# Side-chain swaps in a nanobody directed at a bacterial monooxygenase

The site on this bacterial antibiotic biosynthesis monooxygenase posed a mixed chemical problem. Its largely helical surface presented a cluster of phenylalanines bordered by both acidic and basic side chains, so a binder had to cover a hydrophobic patch while accommodating charges of either sign. The binder was a 125-residue nanobody.

Target sequence: MVIEYIRYRIDASRRDEFERAYAEGSRSLETSSHCLTYEVGRGVEDPESYIVRIEWDSVEGHEQGFRKSPEFGEFFAAVKPFFDDIQEMRHYEAIGPTVA

Starting nanobody sequence: EVQLVESGGGLVQPGGSLRLSCAASGFKSRAGAIAWFRQAPGKEREGVSGISLDDGRTYYADSVKGRFTISSDNAKNTVYLQMNSLRPEDTAVYYCARIYEFNDDEVSPDEVVYWGKGTLVTVSS

Predicted structure:
Amino acid sequence: MVIEYIRYRIDASRRDEFERAYAEGSRSLETSSHCLTYEVGRGVEDPESYIVRIEWDSVEGHEQGFRKSPEFGEFFAAVKPFFDDIQEMRHYEAIGPTVA
Amino acid sequence: EVQLVESGGGLVQPGGSLRLSCAASGFKSRAGAIAWFRQAPGKEREGVSGISLDDGRTYYADSVKGRFTISSDNAKNTVYLQMNSLRPEDTAVYYCARIYEFNDDEVSPDEVVYWGKGTLVTVSS
């Protein structure tokens, strides 16, 4: 299991658009057998800040499974308008038990 | 406005070399990658090479491994493709593209965020 974090900075004028895009994109994540869970958070201290957390079964499952699937095409189409607002997009290895 | 501008194409003899440049402007983020695609006459665009803007990891299609080298100059916001030992089958319009990401086995047009305008490379005697 690996965790992908995608950090965004979204201008306040685009907040509703961004949140709708991820609501739509989340259906593609839910369809994927490689996506174990996901969540999207809006910053409390800075509401222009967002973090997307996606748990993948493996880096290979993300890169060879999801990204080569029809679900990726739908996900990418939904979130592509915000690609230049990404501040960080990386995989992380979990170093301890996950609390549900 | 984000722009990708290719340069360095031209006519070259078989066995010759060219260096393509992709000048990027308007990027707010260093997420994802820059890739080179090419389209030969009557064929579909195919991925040639890619470089991650974040960690510098590279990809090469099997047809160009050992002959082409991709590199970046972050100070100039420019990605280069050095093409050596050119063959007639390398003749194509070469496109720079900003892409979401690539993996070890391909650079796919399905992950393109935006395309450059293209530069023609002709390998002929």
């Amino acid at each position: 299991m690996v965790i992908e974090y995608i950090r965004y900075r979204i201008d306040a004028s685009r907040r509703d658009e961004f949140e709708r895009a991820y609501a739509e994109g989340s259906r593609s994540l839910e369809t994927s057998s490689h996506c174990l869970t996901y969540e999207v958070g809006r910053g409390v201290e800075d509401p222009e800040s967002y973090i997307v957390r996606i748990e993948w079964d493996s880096v290979e499952g993300h890169e060879q499974g999801f990204r080569k699937s029809p679900e990726f095409g739908e996900f990418f189409a939904a979130v592509k308008p915000f690609f230049d607002d990404i501040q960080e997009m990386r995989h992380y290895e979990a170093i301890g038990p996950t609390v549900a | 406005e984000v722009q990708l501008v290719e340069s360095g194409g031209g006519l070259v003899q078989p066995g010759g070399s060219l260096r393509l440049s992709c000048a990027a402007s308007g990027f707010k983020s260093r997420a994802g990658a820059i890739a080179w695609f090419r389209q030969a006459p009557g064929k579909e665009r195919e991925g040639v090479s890619g470089i991650s803007l974040d960690d510098g990891r590279t990809y090469y299609a099997d047809s160009v491994k050992g002959r082409f080298t991709i590199s970046s100059d972050n100070a100039k916001n420019t990605v280069y493709l050095q093409m050596n030992s050119l063959r007639p089958e390398d003749t194509a319009v070469y496109y720079c593209a900003r892409i979401y990401e690539f993996n070890d086995d391909e650079v796919s047009p399905d992950e393109v965020v935006y395309w450059g305008k293209g530069t023609l490379v002709t390998v002929s005697s």

All structures and binding effects reported here were computed, and none was measured in a laboratory. Residues were numbered sequentially along each chain, without an antibody numbering scheme.

In the starting model, Y100 of the binder's CDR3 loop lay against target F72, F76, F83 and M89, and binder V113 also met F76 and F83. Around them, binder E101 and E111 formed salt bridges with target R67, as did binder D105 with K68, R98 with D84, K28 with D85 and D54 with R90. Each round was built on the best design so far and compared with it.

## 1. Position 101, E to G

Swapping E to G at position 101, in CDR3, probably improved binding, according to the prediction. The glutamate had rested against target R67, forming a salt bridge and a backbone hydrogen bond with it, but had also sat near the like charge of target E63. Glycine only grazed R67. Relief of the repulsion may have outweighed the lost attraction, and G101 was carried forward.

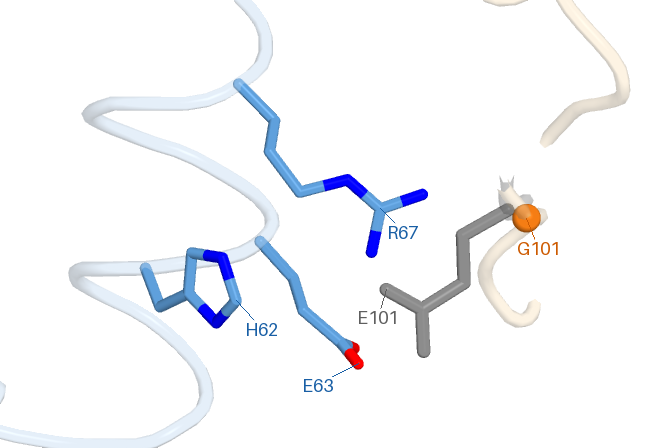
E to G at position 101 near target H62, E63 and R67, with the old side chain in gray, the new one in orange and target residues in blue. Throughout, dashed lines are the polar contacts of just the one model drawn; the text follows the consensus of the predictions, so the two can differ.

## 2. Position 54, D to E

D to E at position 54, in CDR2, tied with the best design so far in predicted binding. The aspartate's salt bridge with target R90 gave way to glancing contact with M89 and R90, while binder N103 gained a hydrogen bond to the backbone of target E63. Either the changes offset each other or the bridge contributed little. D54 stayed.

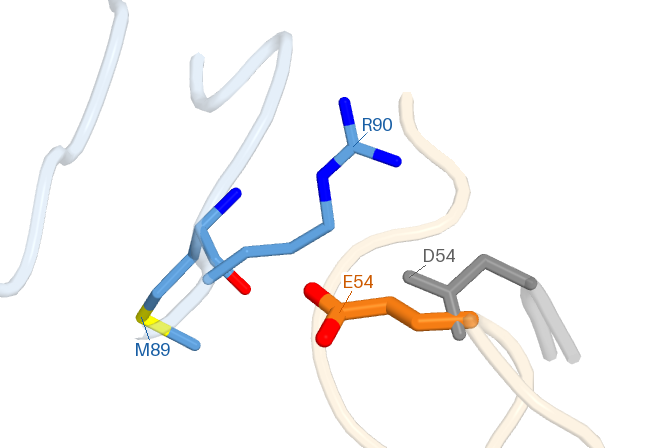
D to E at position 54, beside target M89 and R90.

## 3. Position 102, F to A

F to A at position 102, in CDR3, was computed to be binding-neutral. Both residues made only marginal contact with target R67, suggesting that the ring covered little of the target despite its size. F102 was retained.

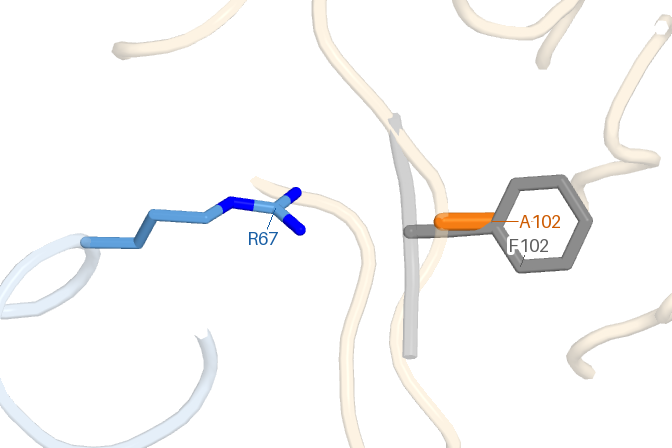
F to A at position 102, with target R67.

## 4. Position 103, N to S

With N swapped to S at position 103, in CDR3, predicted binding was preserved. Asparagine had brushed target E63, Q64 and K68, and the shorter serine brushed Q64 and K68. Neither small polar residue engaged this edge of the site firmly, and the swap was not adopted.

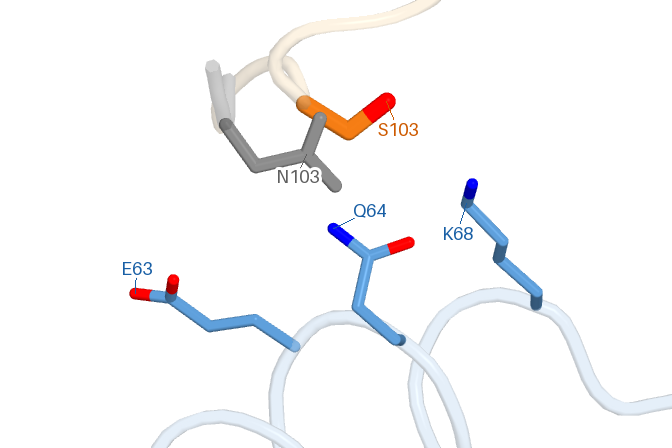
N to S at position 103, with target E63, Q64 and K68.

## 5. Position 103, N to D

N to D at position 103 probably made no difference to modelled binding. In place of the asparagine's light contacts, aspartate formed a hydrogen bond with target Q64 and a salt bridge with K68. However, binder D105 lost its own bridge to K68, so the lysine appeared simply to have changed partners. N103 remained.

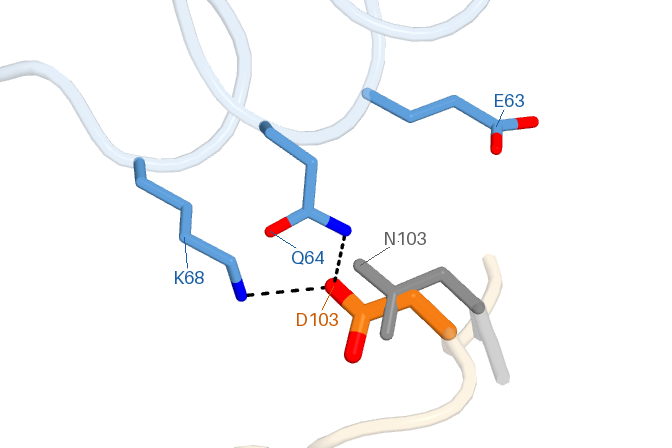
N to D at position 103, alongside target E63, Q64 and K68.

## 6. Position 103, N to Y

Comparing N to Y at position 103 with the best design so far gave a predicted tie. Tyrosine reached much more of the target than asparagine had, lying against E63, R67 and K68 and hydrogen bonding to the R67 backbone. Covering these charged residues may have cost as much in displaced water as it returned. The swap was set aside.

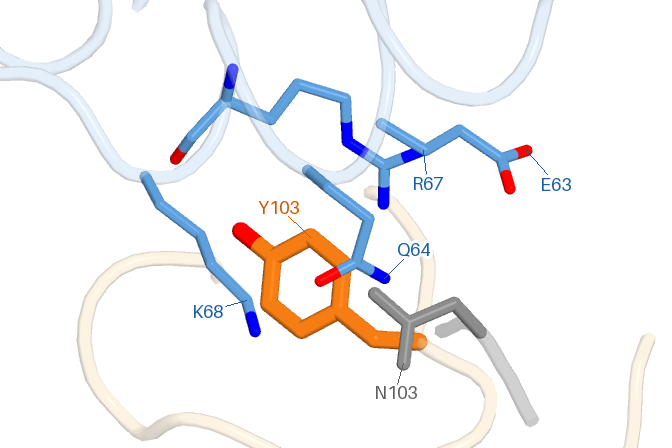
N to Y at position 103, among target E63, Q64, R67 and K68.

## 7. Position 101, G to Q

G to Q at position 101 was neutral for predicted binding. Where glycine had skimmed target R67, glutamine made a backbone hydrogen bond to it, and binder N103 also gained a hydrogen bond to R67. Glutamine is close to glutamate in size but uncharged, so the result supported charge, more than bulk, as the drawback of the original E101. G101 was kept.

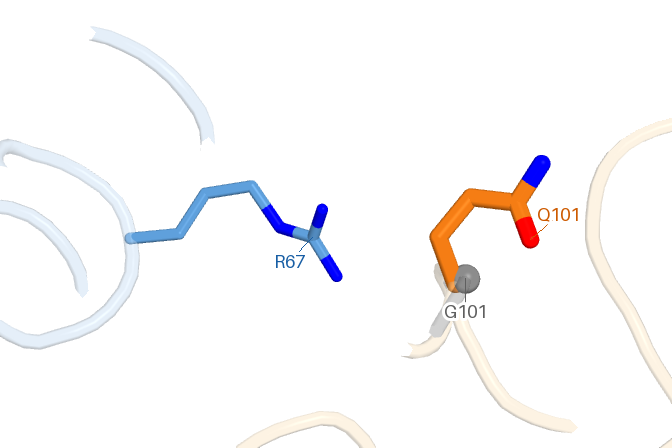
G to Q at position 101, next to target R67.

## 8. Position 112, V to F

After a swap of V to F at position 112, in CDR3, predicted binding was greatly diminished. Valine had lightly touched target F76 and K80. The variant could not be placed reliably on the target, so its contacts offered no explanation. One possibility was that the bulky ring disturbed the loop between binder E111 and V113, both of which met the target's phenylalanines. V112 stayed.

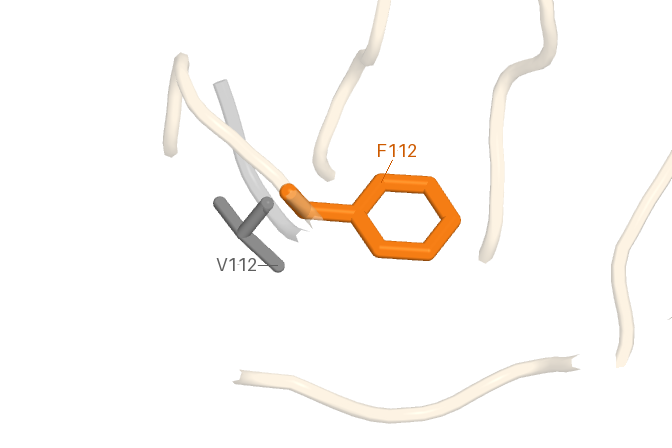
V to F at position 112, with the variant laid onto the earlier design's pose and no target residue close enough to be drawn.

## 9. Position 100, Y to R

Y to R at position 100, in CDR3, probably impaired binding, as modelled. Tyrosine had been seated against target R67, F72, F76, F83 and M89. Arginine kept these contacts except M89, but brought a positive charge close to R67, and binder V113 lost its contact with target F76. A cation seemed poorly suited to a hydrophobic patch already bordered by an arginine. Y100 was retained.

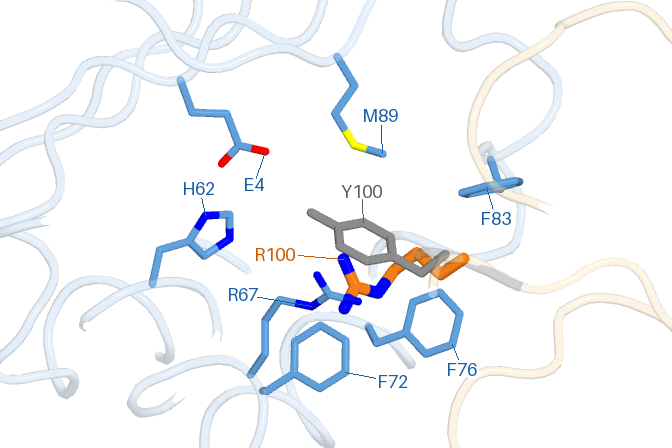
Y to R at position 100, with target residues including R67, F72, F76, F83 and M89.

## 10. Position 103, N to Q

Neither N to Q at position 103 nor the best design so far held a predicted binding advantage. The longer amide turned faint contacts into closer ones with target E63 and Q64, and added a hydrogen bond to the E63 backbone. Such a bond may merely have replaced one to water. The swap was not carried forward.

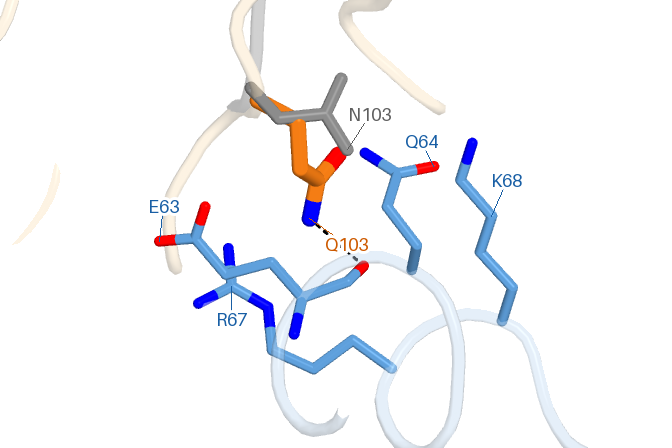
N to Q at position 103, near target E63, Q64, R67 and K68.

## 11. Position 54, D to R

D to R at position 54 was predicted to be binding-neutral. The salt bridge with target R90 was replaced by a like-charge pairing, although the new arginine also lay along R90 and hydrogen bonded to the backbone of M89. Tolerance of a full charge reversal suggested that the bridge was not essential. D54 remained.

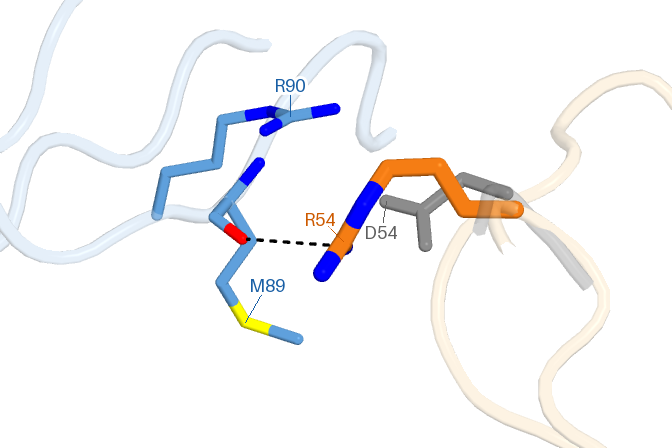
D to R at position 54, with target M89 and R90.

## 12. Position 31, A to V

The variant with A swapped to V at position 31, in CDR1, preserved its computed binding. Alanine had contacted target I86, and valine extended this to E88 and M89. Binder S29 meanwhile lost its close fit against target D84, so a gain in one part of the loop may have been cancelled in another. A31 was kept.

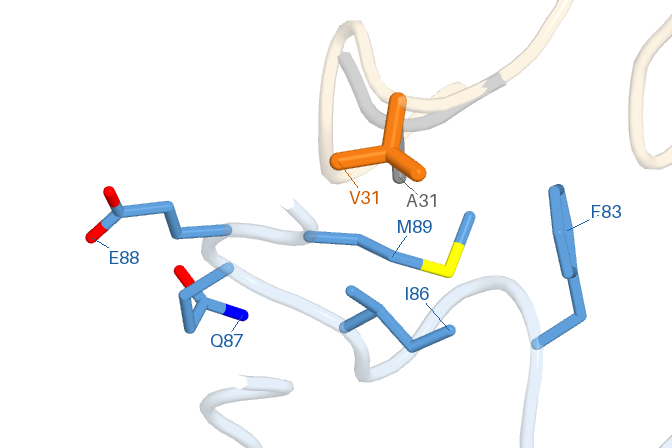
A to V at position 31, with target F83, I86, Q87, E88 and M89.

## 13. Position 106, E to S

E to S at position 106, in CDR3, was expected to make no difference to binding. Glutamate had made only slight contact with target K68, and serine had no persistent partner. The acid apparently contributed little in this design, and the swap was not adopted.

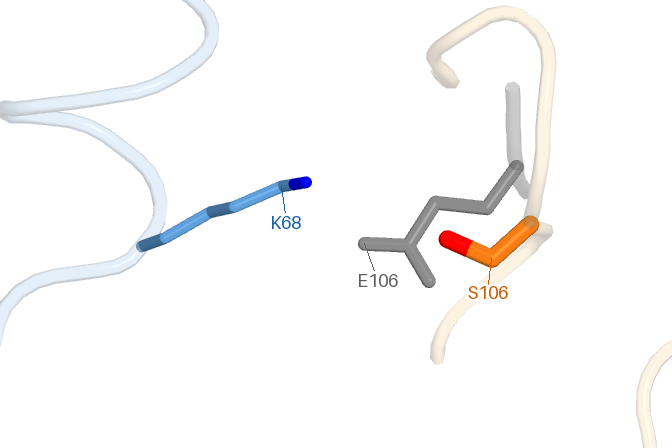
E to S at position 106, with target K68.

## 14. Positions 28, 52 and 100, K to R, S to G and Y to W

This round combined K to R at position 28 in CDR1, S to G at position 52 in CDR2, and Y to W at position 100 in CDR3. Against the best design so far, the predicted binding advantage went to the variant.

K28 had by then only grazed target D84, whereas arginine rested against D84 and formed a salt bridge with D85. Position 52 made no lasting target contact before or after. Tryptophan kept the tyrosine's contacts with target F72, F76, F83 and M89, gave up R67, and reached F75, V79 and I86. Elsewhere, binder R98 lost its bridge to target D84.

Broader hydrophobic coverage by the indole ring and the pairing of R28 with an acid were both plausible contributors, but no variant isolated any of these swaps. All three were carried forward.

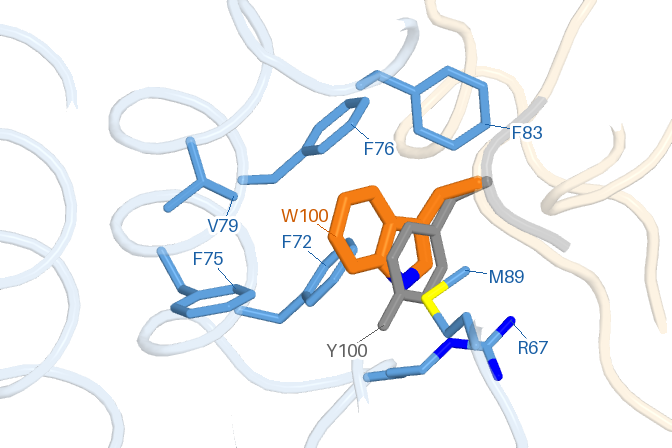
Y to W at position 100, with target R67, F72, F75, F76, V79, F83 and M89.

## 15. Position 32, G to W

G to W at position 32, in CDR1, was a large loss for predicted binding. Glycine had sat at the fringe of target F83 and M89. Tryptophan pressed against F83, while binder S29 lost its contact with target D84. These changes alone hardly explained so large an effect. The ring may have crowded a space beside binder W100, which also met F83, or the loop may have needed glycine's backbone freedom. G32 stayed.

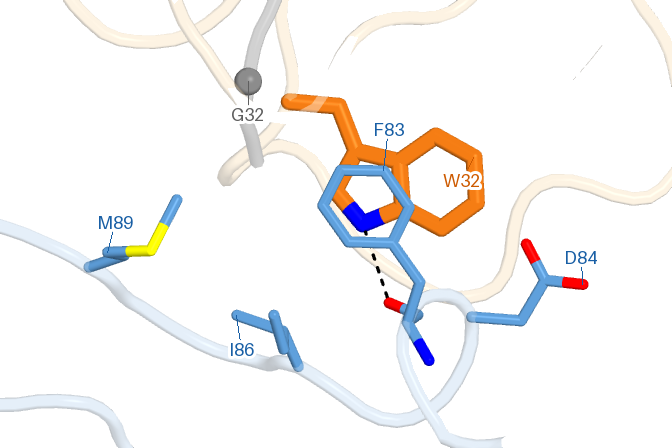
G to W at position 32, with target F83, D84, I86 and M89.

## 16. Position 102, F to A

When F to A at position 102 was tried in the updated design, modelled binding was again preserved. The phenylalanine's slight contact with target R67 became a backbone hydrogen bond, which needs no particular side chain. The ring thus seemed dispensable in both backgrounds, but removing it brought no benefit, and F102 remained.

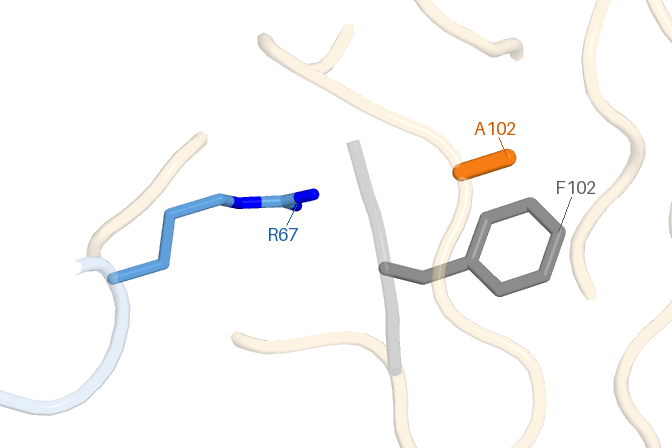
F to A at position 102, beside target R67.

## 17. Position 103, N to S

N to S at position 103, applied to the updated design, probably improved binding by the computed comparison. Like asparagine, serine only skirted target E63, Q64 and K68, and it now brushed R67 too. Nearby, binder W100 gained contact with R67, and the backbone hydrogen bond to R67 shifted from binder G101 to F102.

The same swap had been neutral in round 4, so its value appeared to depend on the swaps of round 14. The smaller residue may have let the loop settle differently around W100. S103 was carried forward.

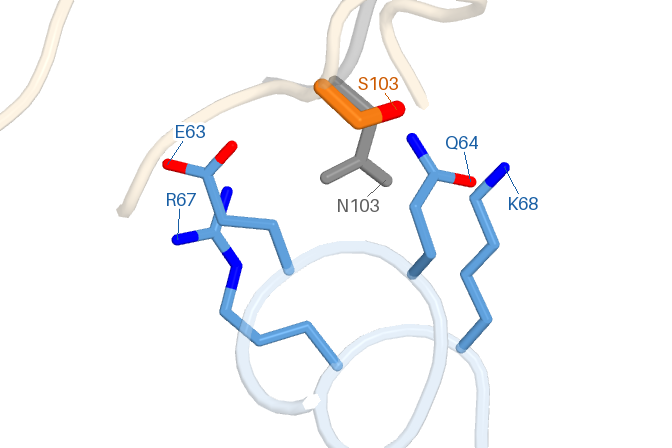
N to S at position 103, with target E63, Q64, R67 and K68.

## 18. Position 34, I to T

For I to T at position 34, in CDR1, the comparison with the best design so far favored the variant in predicted binding. Neither residue had a stable target contact, so any effect was presumably indirect. Binder R28 gained a salt bridge and a backbone hydrogen bond with target D84, though it also approached the like charge of target R14. Binder Y114 lost its hydrogen bond and close contact with D84. The smaller, more polar threonine may have repositioned CDR1, but these mixed changes did not establish a cause. T34 was carried forward.

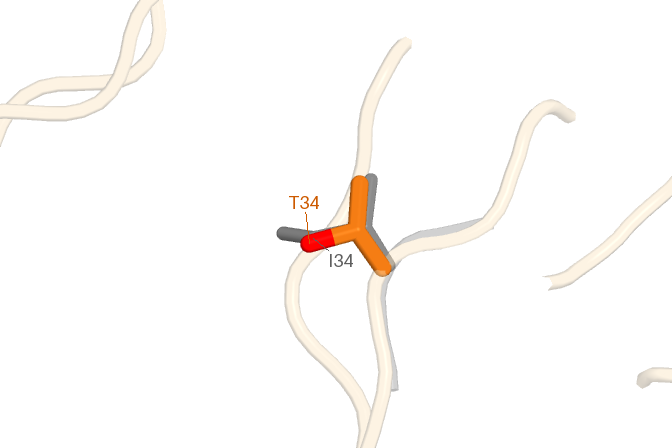
I to T at position 34, with no target residue close enough to be drawn.

## 19. Position 54, D to Y

D to Y at position 54 was computed to be neutral for binding. Tyrosine replaced the salt bridge to target R90 with a hydrogen bond and close side-chain contact. Acidic, basic and aromatic residues had all performed alike here, consistent with a permissive edge of the interface. D54 was retained.

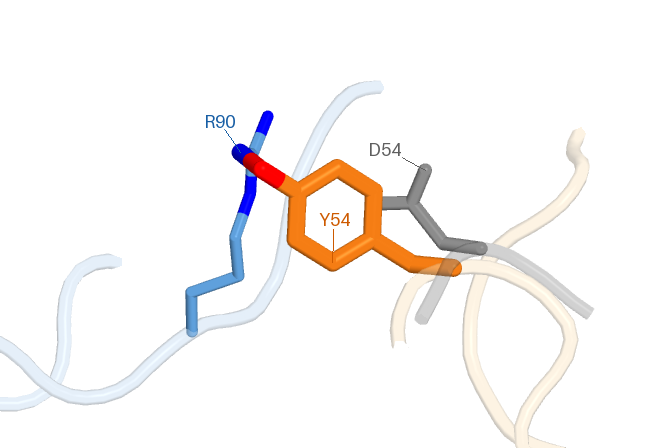
D to Y at position 54, with target R90.

## The final design and the preferences of the site

The best design overall was that of round 18, carrying R28, T34, G52, W100, G101 and S103. Its predicted binding was far better than that of the starting nanobody, and its interface was modelled with confidence.

Final nanobody sequence: EVQLVESGGGLVQPGGSLRLSCAASGFRSRAGATAWFRQAPGKEREGVSGIGLDDGRTYYADSVKGRFTISSDNAKNTVYLQMNSLRPEDTAVYYCARIWGFSDDEVSPDEVVYWGKGTLVTVSS

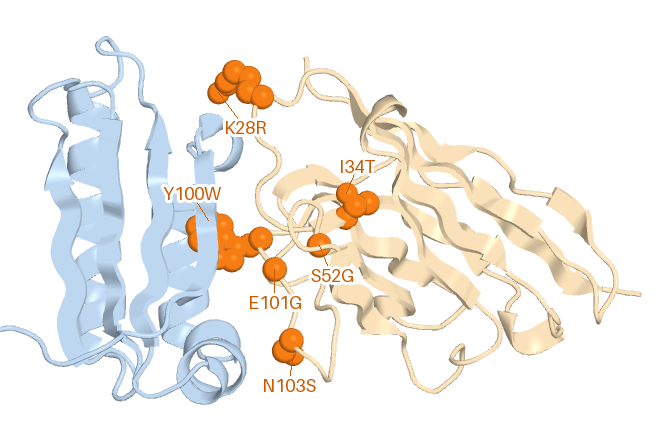
The whole final complex, with the target in pale blue, the binder in pale orange and the side chains that differ from the start as orange spheres.

The predictions favored a large, uncharged aromatic residue at binder position 100. Tryptophan there covered target F72, F75, F76, V79, F83, I86 and M89, supported by hydrophobic V113 and small A31, although its benefit was seen only together with other swaps. An uncharged residue was preferred at 101, near target E63. Serine at 103 helped in the later background, and threonine at 34 helped without directly engaging the target.

Complementary charges ringed this core in the final model: binder R28 paired with target D84 and D85, R57 with E63, E111 with R67, D105 and E106 with K68, and D54 with R90. Not all appeared necessary, since positions 54 and 106, like 102, tolerated the swaps tried, and extra contacts at the rim often brought no predicted gain.

The predictions argued against an acid at 101, an arginine at 100 and, most strongly, bulky aromatic rings in place of G32 or V112.